# Substitutions in a minibinder against a bacterial transcriptional regulator

The target is a transcriptional regulator from Pseudomonadota, or possibly one domain of it.

Target sequence: MDLKTYLSEHSITQAAFAERLHVTQGAVSAWVGGRVPPIRVLQIEQATGGAVMRHELRPDLYPVESPAVAVA

Starting minibinder: SKISAELLDEMSEDLYEAFYENGYKVILLEMFEKMAEASSLEEIIEIFEEIMKENKDLSKKIKDLFEYYIKELKEAIANQ

This is the structural model for those sequences.
């Protein structure tokens, strides 16, 4: 799921999520509305317990592979 | 701090662009994995120094970028 949906479904404020990652609320606001910095991708995936996946945050860096391709 | 977080965010985008354009994707992904687990700015510097030591043929652009950000990280550490 995307980061905005995750925060909404879990009733987590942007400020609370920012404290979890030791960043500003403004940084989290920018992530929700735009592009996640490469260093944050794995940190967000981990902080959400894998609910927000790396390929959803930065598909240019972590492309999703189809199940048929992945089997090959 | 928020200054250090903004530095790391900007730095990671610059490194992504430089490594990706030059075909170093495997090194790039390994570097970001290590950086995501680092608990200090000193550990980030160590990661960069190790990458440069192990990969002597990195392009000048990447070496200059590492040297630039190592300097910025050391300044951030001194101001803690």

Every structure and binding outcome here is a computer prediction, not a measurement.

## Helix 2 and the target's L61 and L42

Swapped into the starting design, our first running best, K25R is not predicted to alter binding. The lysine on binder helix 2 only grazes the target's L61 and P63, while the arginine makes a hydrogen bond to the backbone of L61. That bond brings no evident gain, and K25 stays.

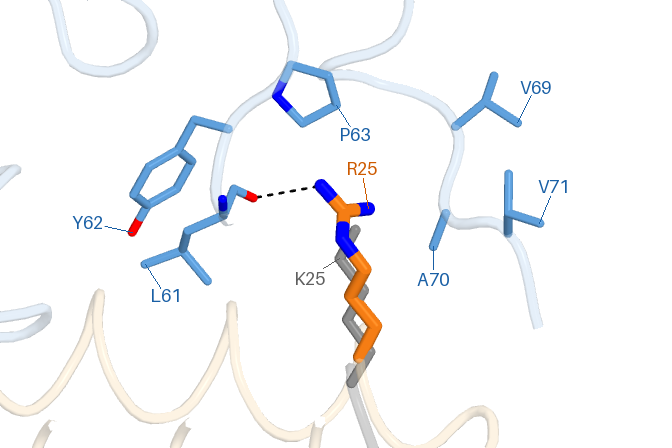
K25R beside the target's L61, Y62 and P63, with the old side chain in gray, the new one in orange and target residues in blue. Here and below, any dashes link polar atoms that lie close in one sampled model; only those that persist from model to model count as bonds in the text.

The E33D mutant should bind the target about as well as the running best does. E33, also on helix 2, rests against the target's L42. Aspartate keeps the charge but is one carbon shorter, and it just skims the target's L42 and Y62. The glutamate's contact seems to matter little, and the design is left as it was.

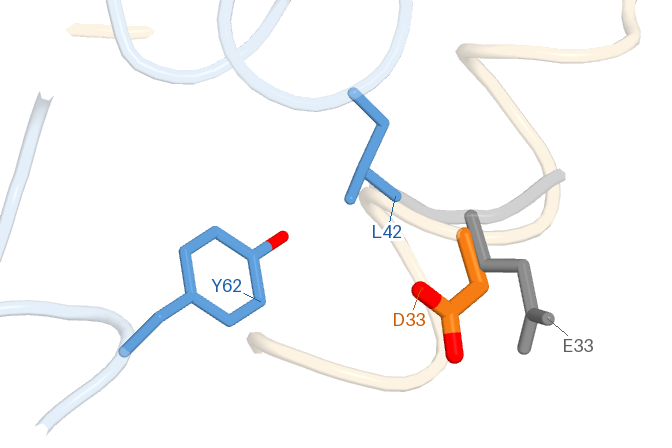
E33D with the target's L42 and Y62.

## Helices 1 and 2, from the target's D60 to Q46

Y16W with E33F is likely a major setback. In the running best, Y16 on helix 1 lies against the target's P38 and L61 and hydrogen-bonds to its D60, while binder E33 meets the target's L42. With both enlarged, the model cannot place the binder reliably, so there are no new contacts to read. Crowding is plausible, but either substitution could be responsible, and both are dropped.

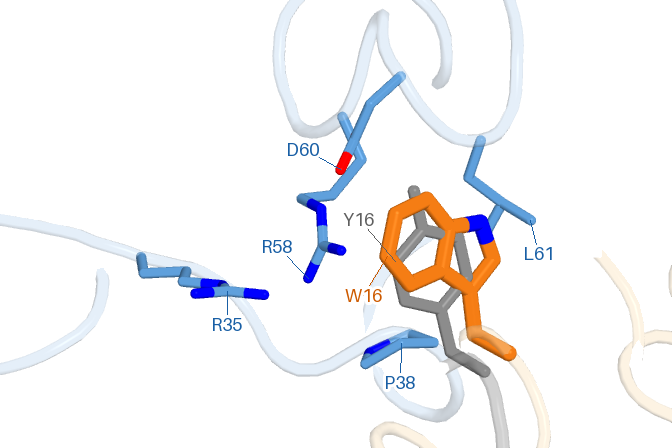
Y16W with the target's R35, P38, R58, D60 and L61.

Consider Y20K. Relative to the running best, predicted affinity is raised. The tyrosine on helix 1 only brushes the target's D60, and the lysine has no lasting contact with the target. Elsewhere, however, binder E17 gains a salt bridge to the target's R35. The benefit may come from that pairing, or from having a positive charge in the neighborhood of the acidic D60. Y20K joins the running best.

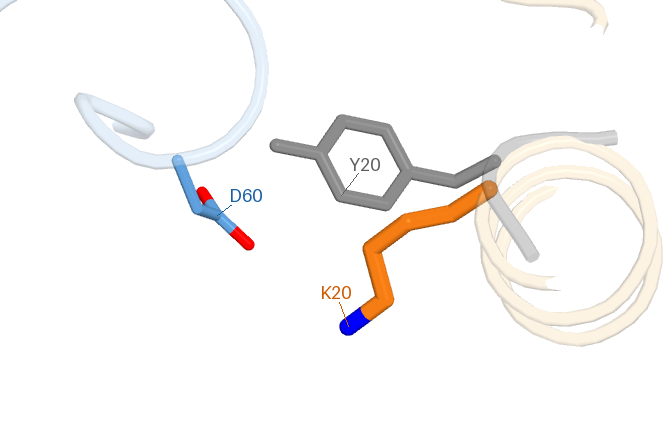
Y20K with the target's D60.

Judged against the running best, the variant with Y16F and A36F has a firmer predicted hold on the target. Binder F16 keeps the tyrosine's contacts with the target's P38, D60 and L61, but has no hydroxyl to bond with D60. On helix 2, A36 touches the target's L42 and makes a backbone hydrogen bond with its Q43. F36 no longer shows that bond, but spreads across L42, Q43 and Q46.

Burying more surface under a ring could outweigh the lost hydrogen bonds, though the two substitutions cannot be credited separately. Both are carried forward.

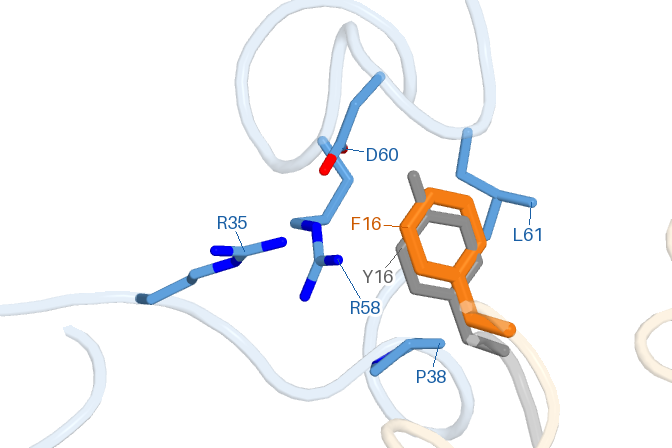
Y16F with the target's R35, P38, R58, D60 and L61.

Under K2P and L29V together, modelled binding is essentially unaffected. At the start of helix 1, proline sits against the target's T24 just as lysine does. On helix 2, L29 leans on the target's L61 and Y62, which the shorter valine hardly reaches. The interface appears to tolerate looser packing here, but neither substitution is kept.

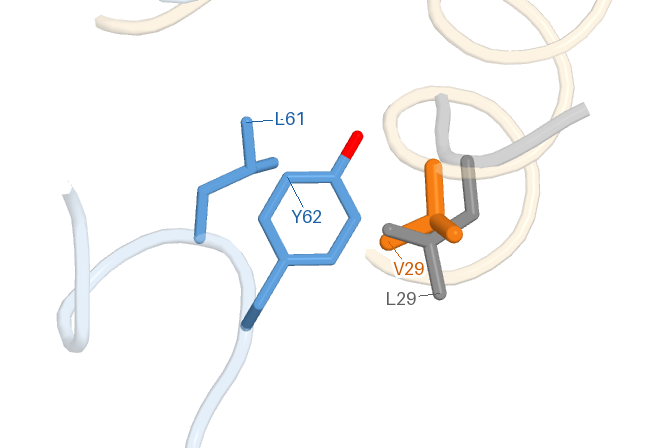
L29V with the target's L61 and Y62.

## The start of helix 1

Swapped into the running best, the pair I3A and A5N boosts predicted binding. Binder position 3 has no consistent contact with the target as either isoleucine or alanine. A5 makes only glancing contact with the target's R40, whereas N5 hydrogen-bonds to both R40 and the backbone of the target's H22.

An asparagine amide can donate and accept hydrogen bonds, which suits this polar spot. That makes A5N the likelier contributor, although an indirect effect of I3A cannot be excluded. Both enter the running best.

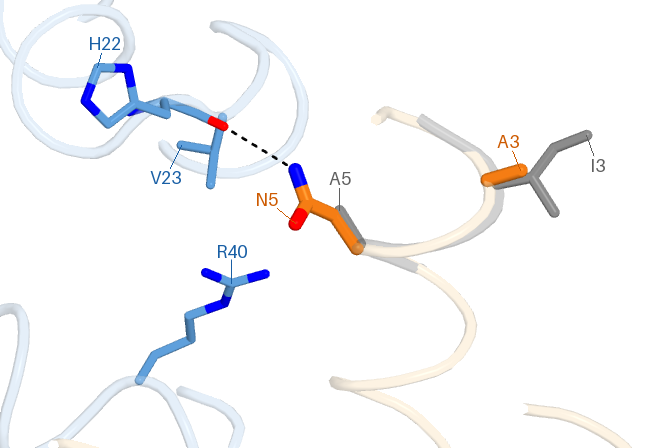
A5N and I3A with the target's H22, V23 and R40.

The K2P mutant, now with no accompanying substitution, should bind much as the running best does. Once again either side chain rests on the target's T24. This contact apparently does not need a positive charge, and proline is often tolerated in the first turn of a helix. K2 remains.

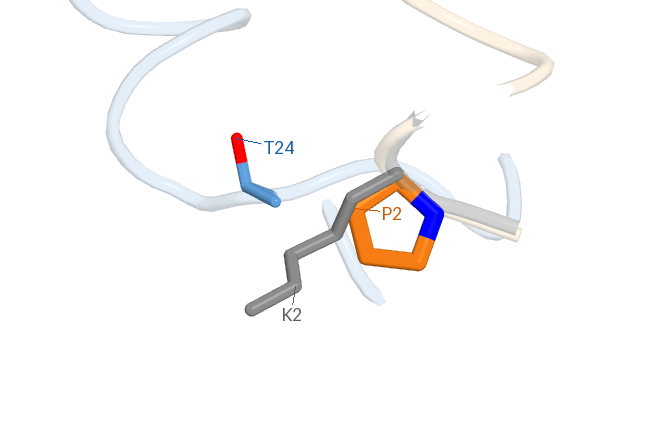
K2P with the target's T24.

## Around the target's L61 and I39

L28R is likely a severe setback. L28 on helix 2 nestles against the target's L61, one leucine meeting another, and the arginine fails to keep hold of the target. Binder E17 also ends up near the target's D60, bringing two negative charges together. Lost hydrophobic contact and added repulsion could both contribute, and the leucine is retained.

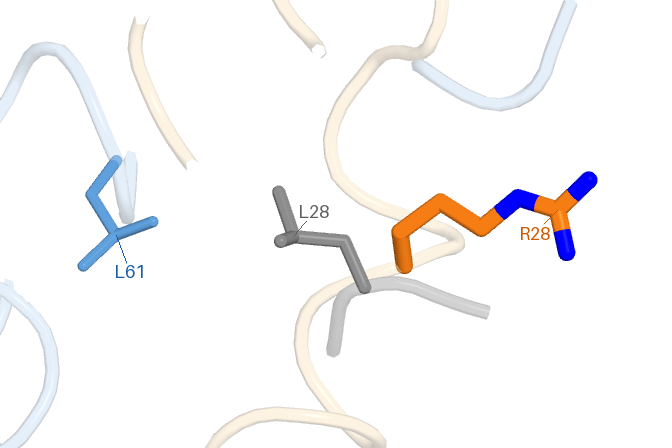
L28R with the target's L61.

Consider D9H with M35F. Predicted affinity falls far below that of the running best. D9 on helix 1 touches the target's P37 and R40 and forms a salt bridge with R40. Histidine keeps only the P37 contact, and binder N5 also loses its bond to the backbone of the target's H22.

On helix 2, F35 meets the target's I39 as the methionine does, and binder F32 now reaches I39 too. The broken polar contacts are the obvious suspects, but the rigid ring at 35 might also push the helices out of place. Neither substitution is adopted.

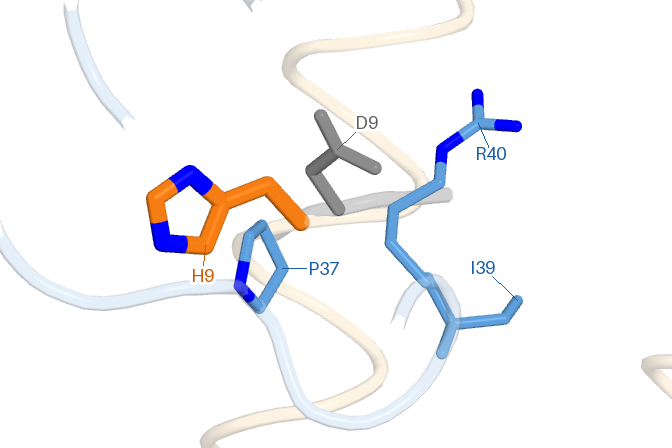
D9H with the target's P37, I39 and R40.

Judged against the running best, the L8G variant's modelled hold on the target is far looser. L8 on helix 1 presses against the target's I39, and glycine, with no side chain, leaves almost none of that contact. Binder N5 picks up a backbone hydrogen bond with the target's R40, which does not make up the loss. Leucine probably supplies a close hydrophobic fit to I39, and glycine may also weaken the helix. L8 stays.

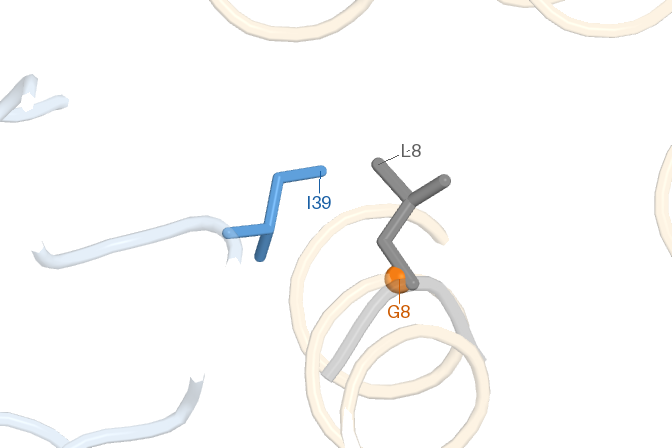
L8G with the target's I39.

## Along helices 2, 3 and 4

Under E37K and K71G, predicted binding is about the same. Binder positions 37 on helix 2 and 71 on helix 4 have no persistent contact with the target before or after, which probably explains why a charge reversal and the removal of a side chain pass unnoticed. The running best is unchanged.

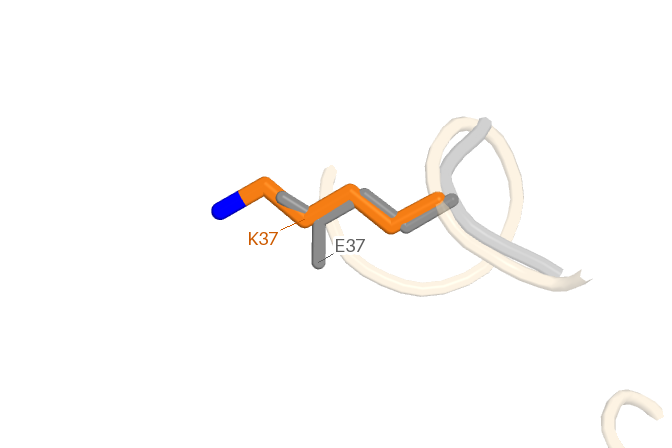
E37K, with no target residue near enough to be drawn.

Swapped into the running best, E67N makes no real difference to computed binding. Neither the glutamate nor the neutral asparagine on helix 4 engages the target, so there is no contact to gain or lose. E67 is kept.

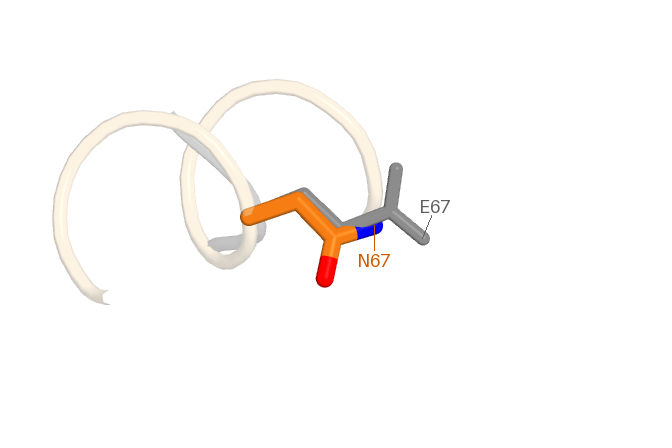
E67N, with no target residue within drawing range.

The F48M mutant should bind the target less avidly than the running best. The contacts do not explain this, since neither side chain on helix 3 has a stable contact with the target. Perhaps the ring supports the binder's own core, holding the binding helices in position. The phenylalanine remains.

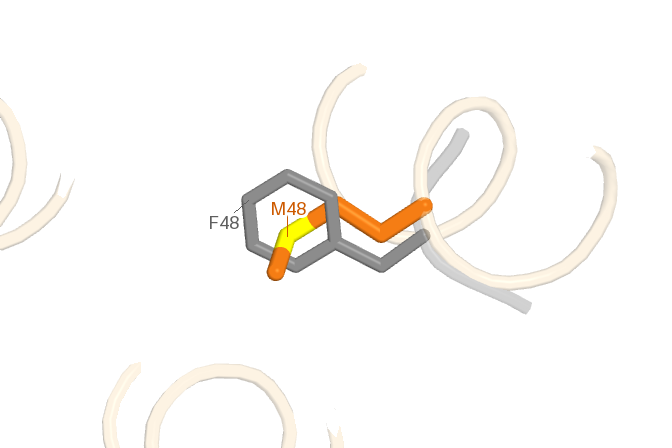
F48M, shown without target residues because none is close.

## The face toward the target's P37 to L42

L8Y with D9V is likely a large setback. Despite its size, binder Y8 scarcely meets the target's I39, where leucine fits closely. V9 still touches the target's P37 but has no charge to pair with its R40, and binder E13 loses its salt bridge to the target's R35. The blame cannot be divided, but the result echoes the earlier losses at positions 8 and 9. Both substitutions are discarded.

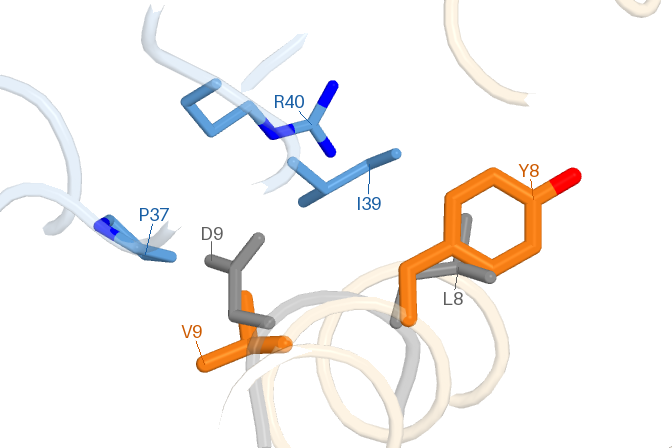
D9V and L8Y with the target's P37, I39 and R40.

Consider L8H with E13F. Relative to the running best, expected affinity is sharply lowered. Like glycine and tyrosine, histidine at binder position 8 has little contact with the target's I39. E13 on helix 1 touches the target's P38 and forms salt bridges with its R35 and R58. F13 gives up those bridges to lie along the target's R35, V36, P37 and P38, while binder F16 gains contact with R58.

The broader packing does not rescue this variant, though the change at position 8 might account for the drop by itself. L8 and E13 stay.

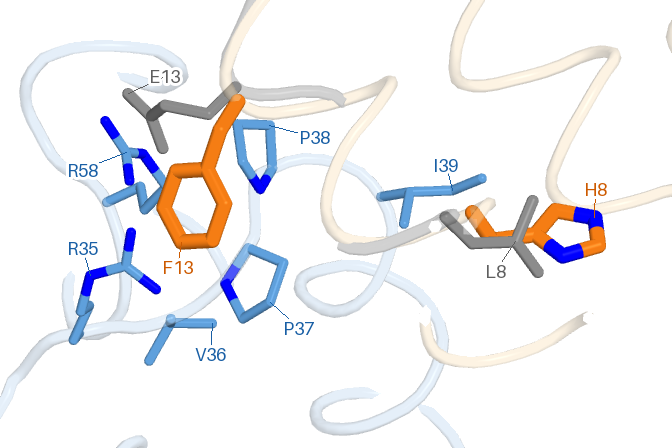
E13F and L8H with the target's R35, V36, P37, P38, I39 and R58.

Judged against the running best, the E33L variant's predicted hold is neither firmer nor looser. In this background binder E33 only grazes the target's L42, and leucine does no more. A hydrophobic side chain presumably gains little without closer contact, so E33 is left in place.

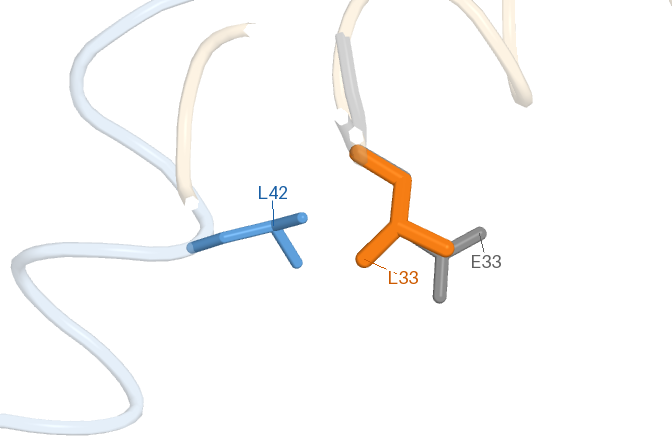
E33L with the target's L42.

## The whole interface

The best design overall carries I3A, A5N, Y16F, Y20K and A36F. It is predicted to bind far better than the starting design, and its interface is modelled with confidence.

Final minibinder: SKASNELLDEMSEDLFEAFKENGYKVILLEMFEKMFEASSLEEIIEIFEEIMKENKDLSKKIKDLFEYYIKELKEAIANQ

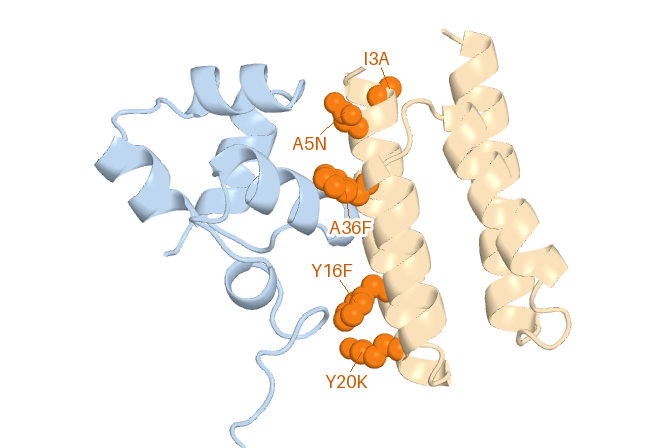
The final complex, with the target in pale blue, the binder in pale orange and the side chains that differ from the start as orange spheres.

The predictions favor a well-fitted hydrophobic face on binder helices 1 and 2. The clearest single-substitution evidence is for leucine at 8, against the target's I39, and at 28, against its L61. Phenylalanines at 16 and 36 are favored as a pair, the first covering the target's P38, D60 and L61 and the second its L42, Q43 and Q46. Binder S12, F32 and M35 complete the surface around the target's P38 and I39, with S12 bonding to the I39 backbone, though none is tested alone.

Around that face, the predictions favor acidic partners for the target's arginines: binder D9 for R40, E13 for R35 and R58, and E17 for R35. The support for D9 and E13 comes only from double substitutions. Asparagine at 5, introduced with alanine at 3, links the target's H22 and R40, and lysine is preferred to tyrosine at 20.

The modelled results argue against glycine at 8, arginine at 28, methionine in place of the binder's F48, and the combination of W16 with F33. They also suggest avoiding rings at 8, the loss of the acids at 9 and 13, and negative charge close to the target's D60. Binder positions 2, 25, 29, 37, 67 and 71 tolerate the substitutions tried, as does 33 with aspartate or leucine, but none of these offers a predicted gain.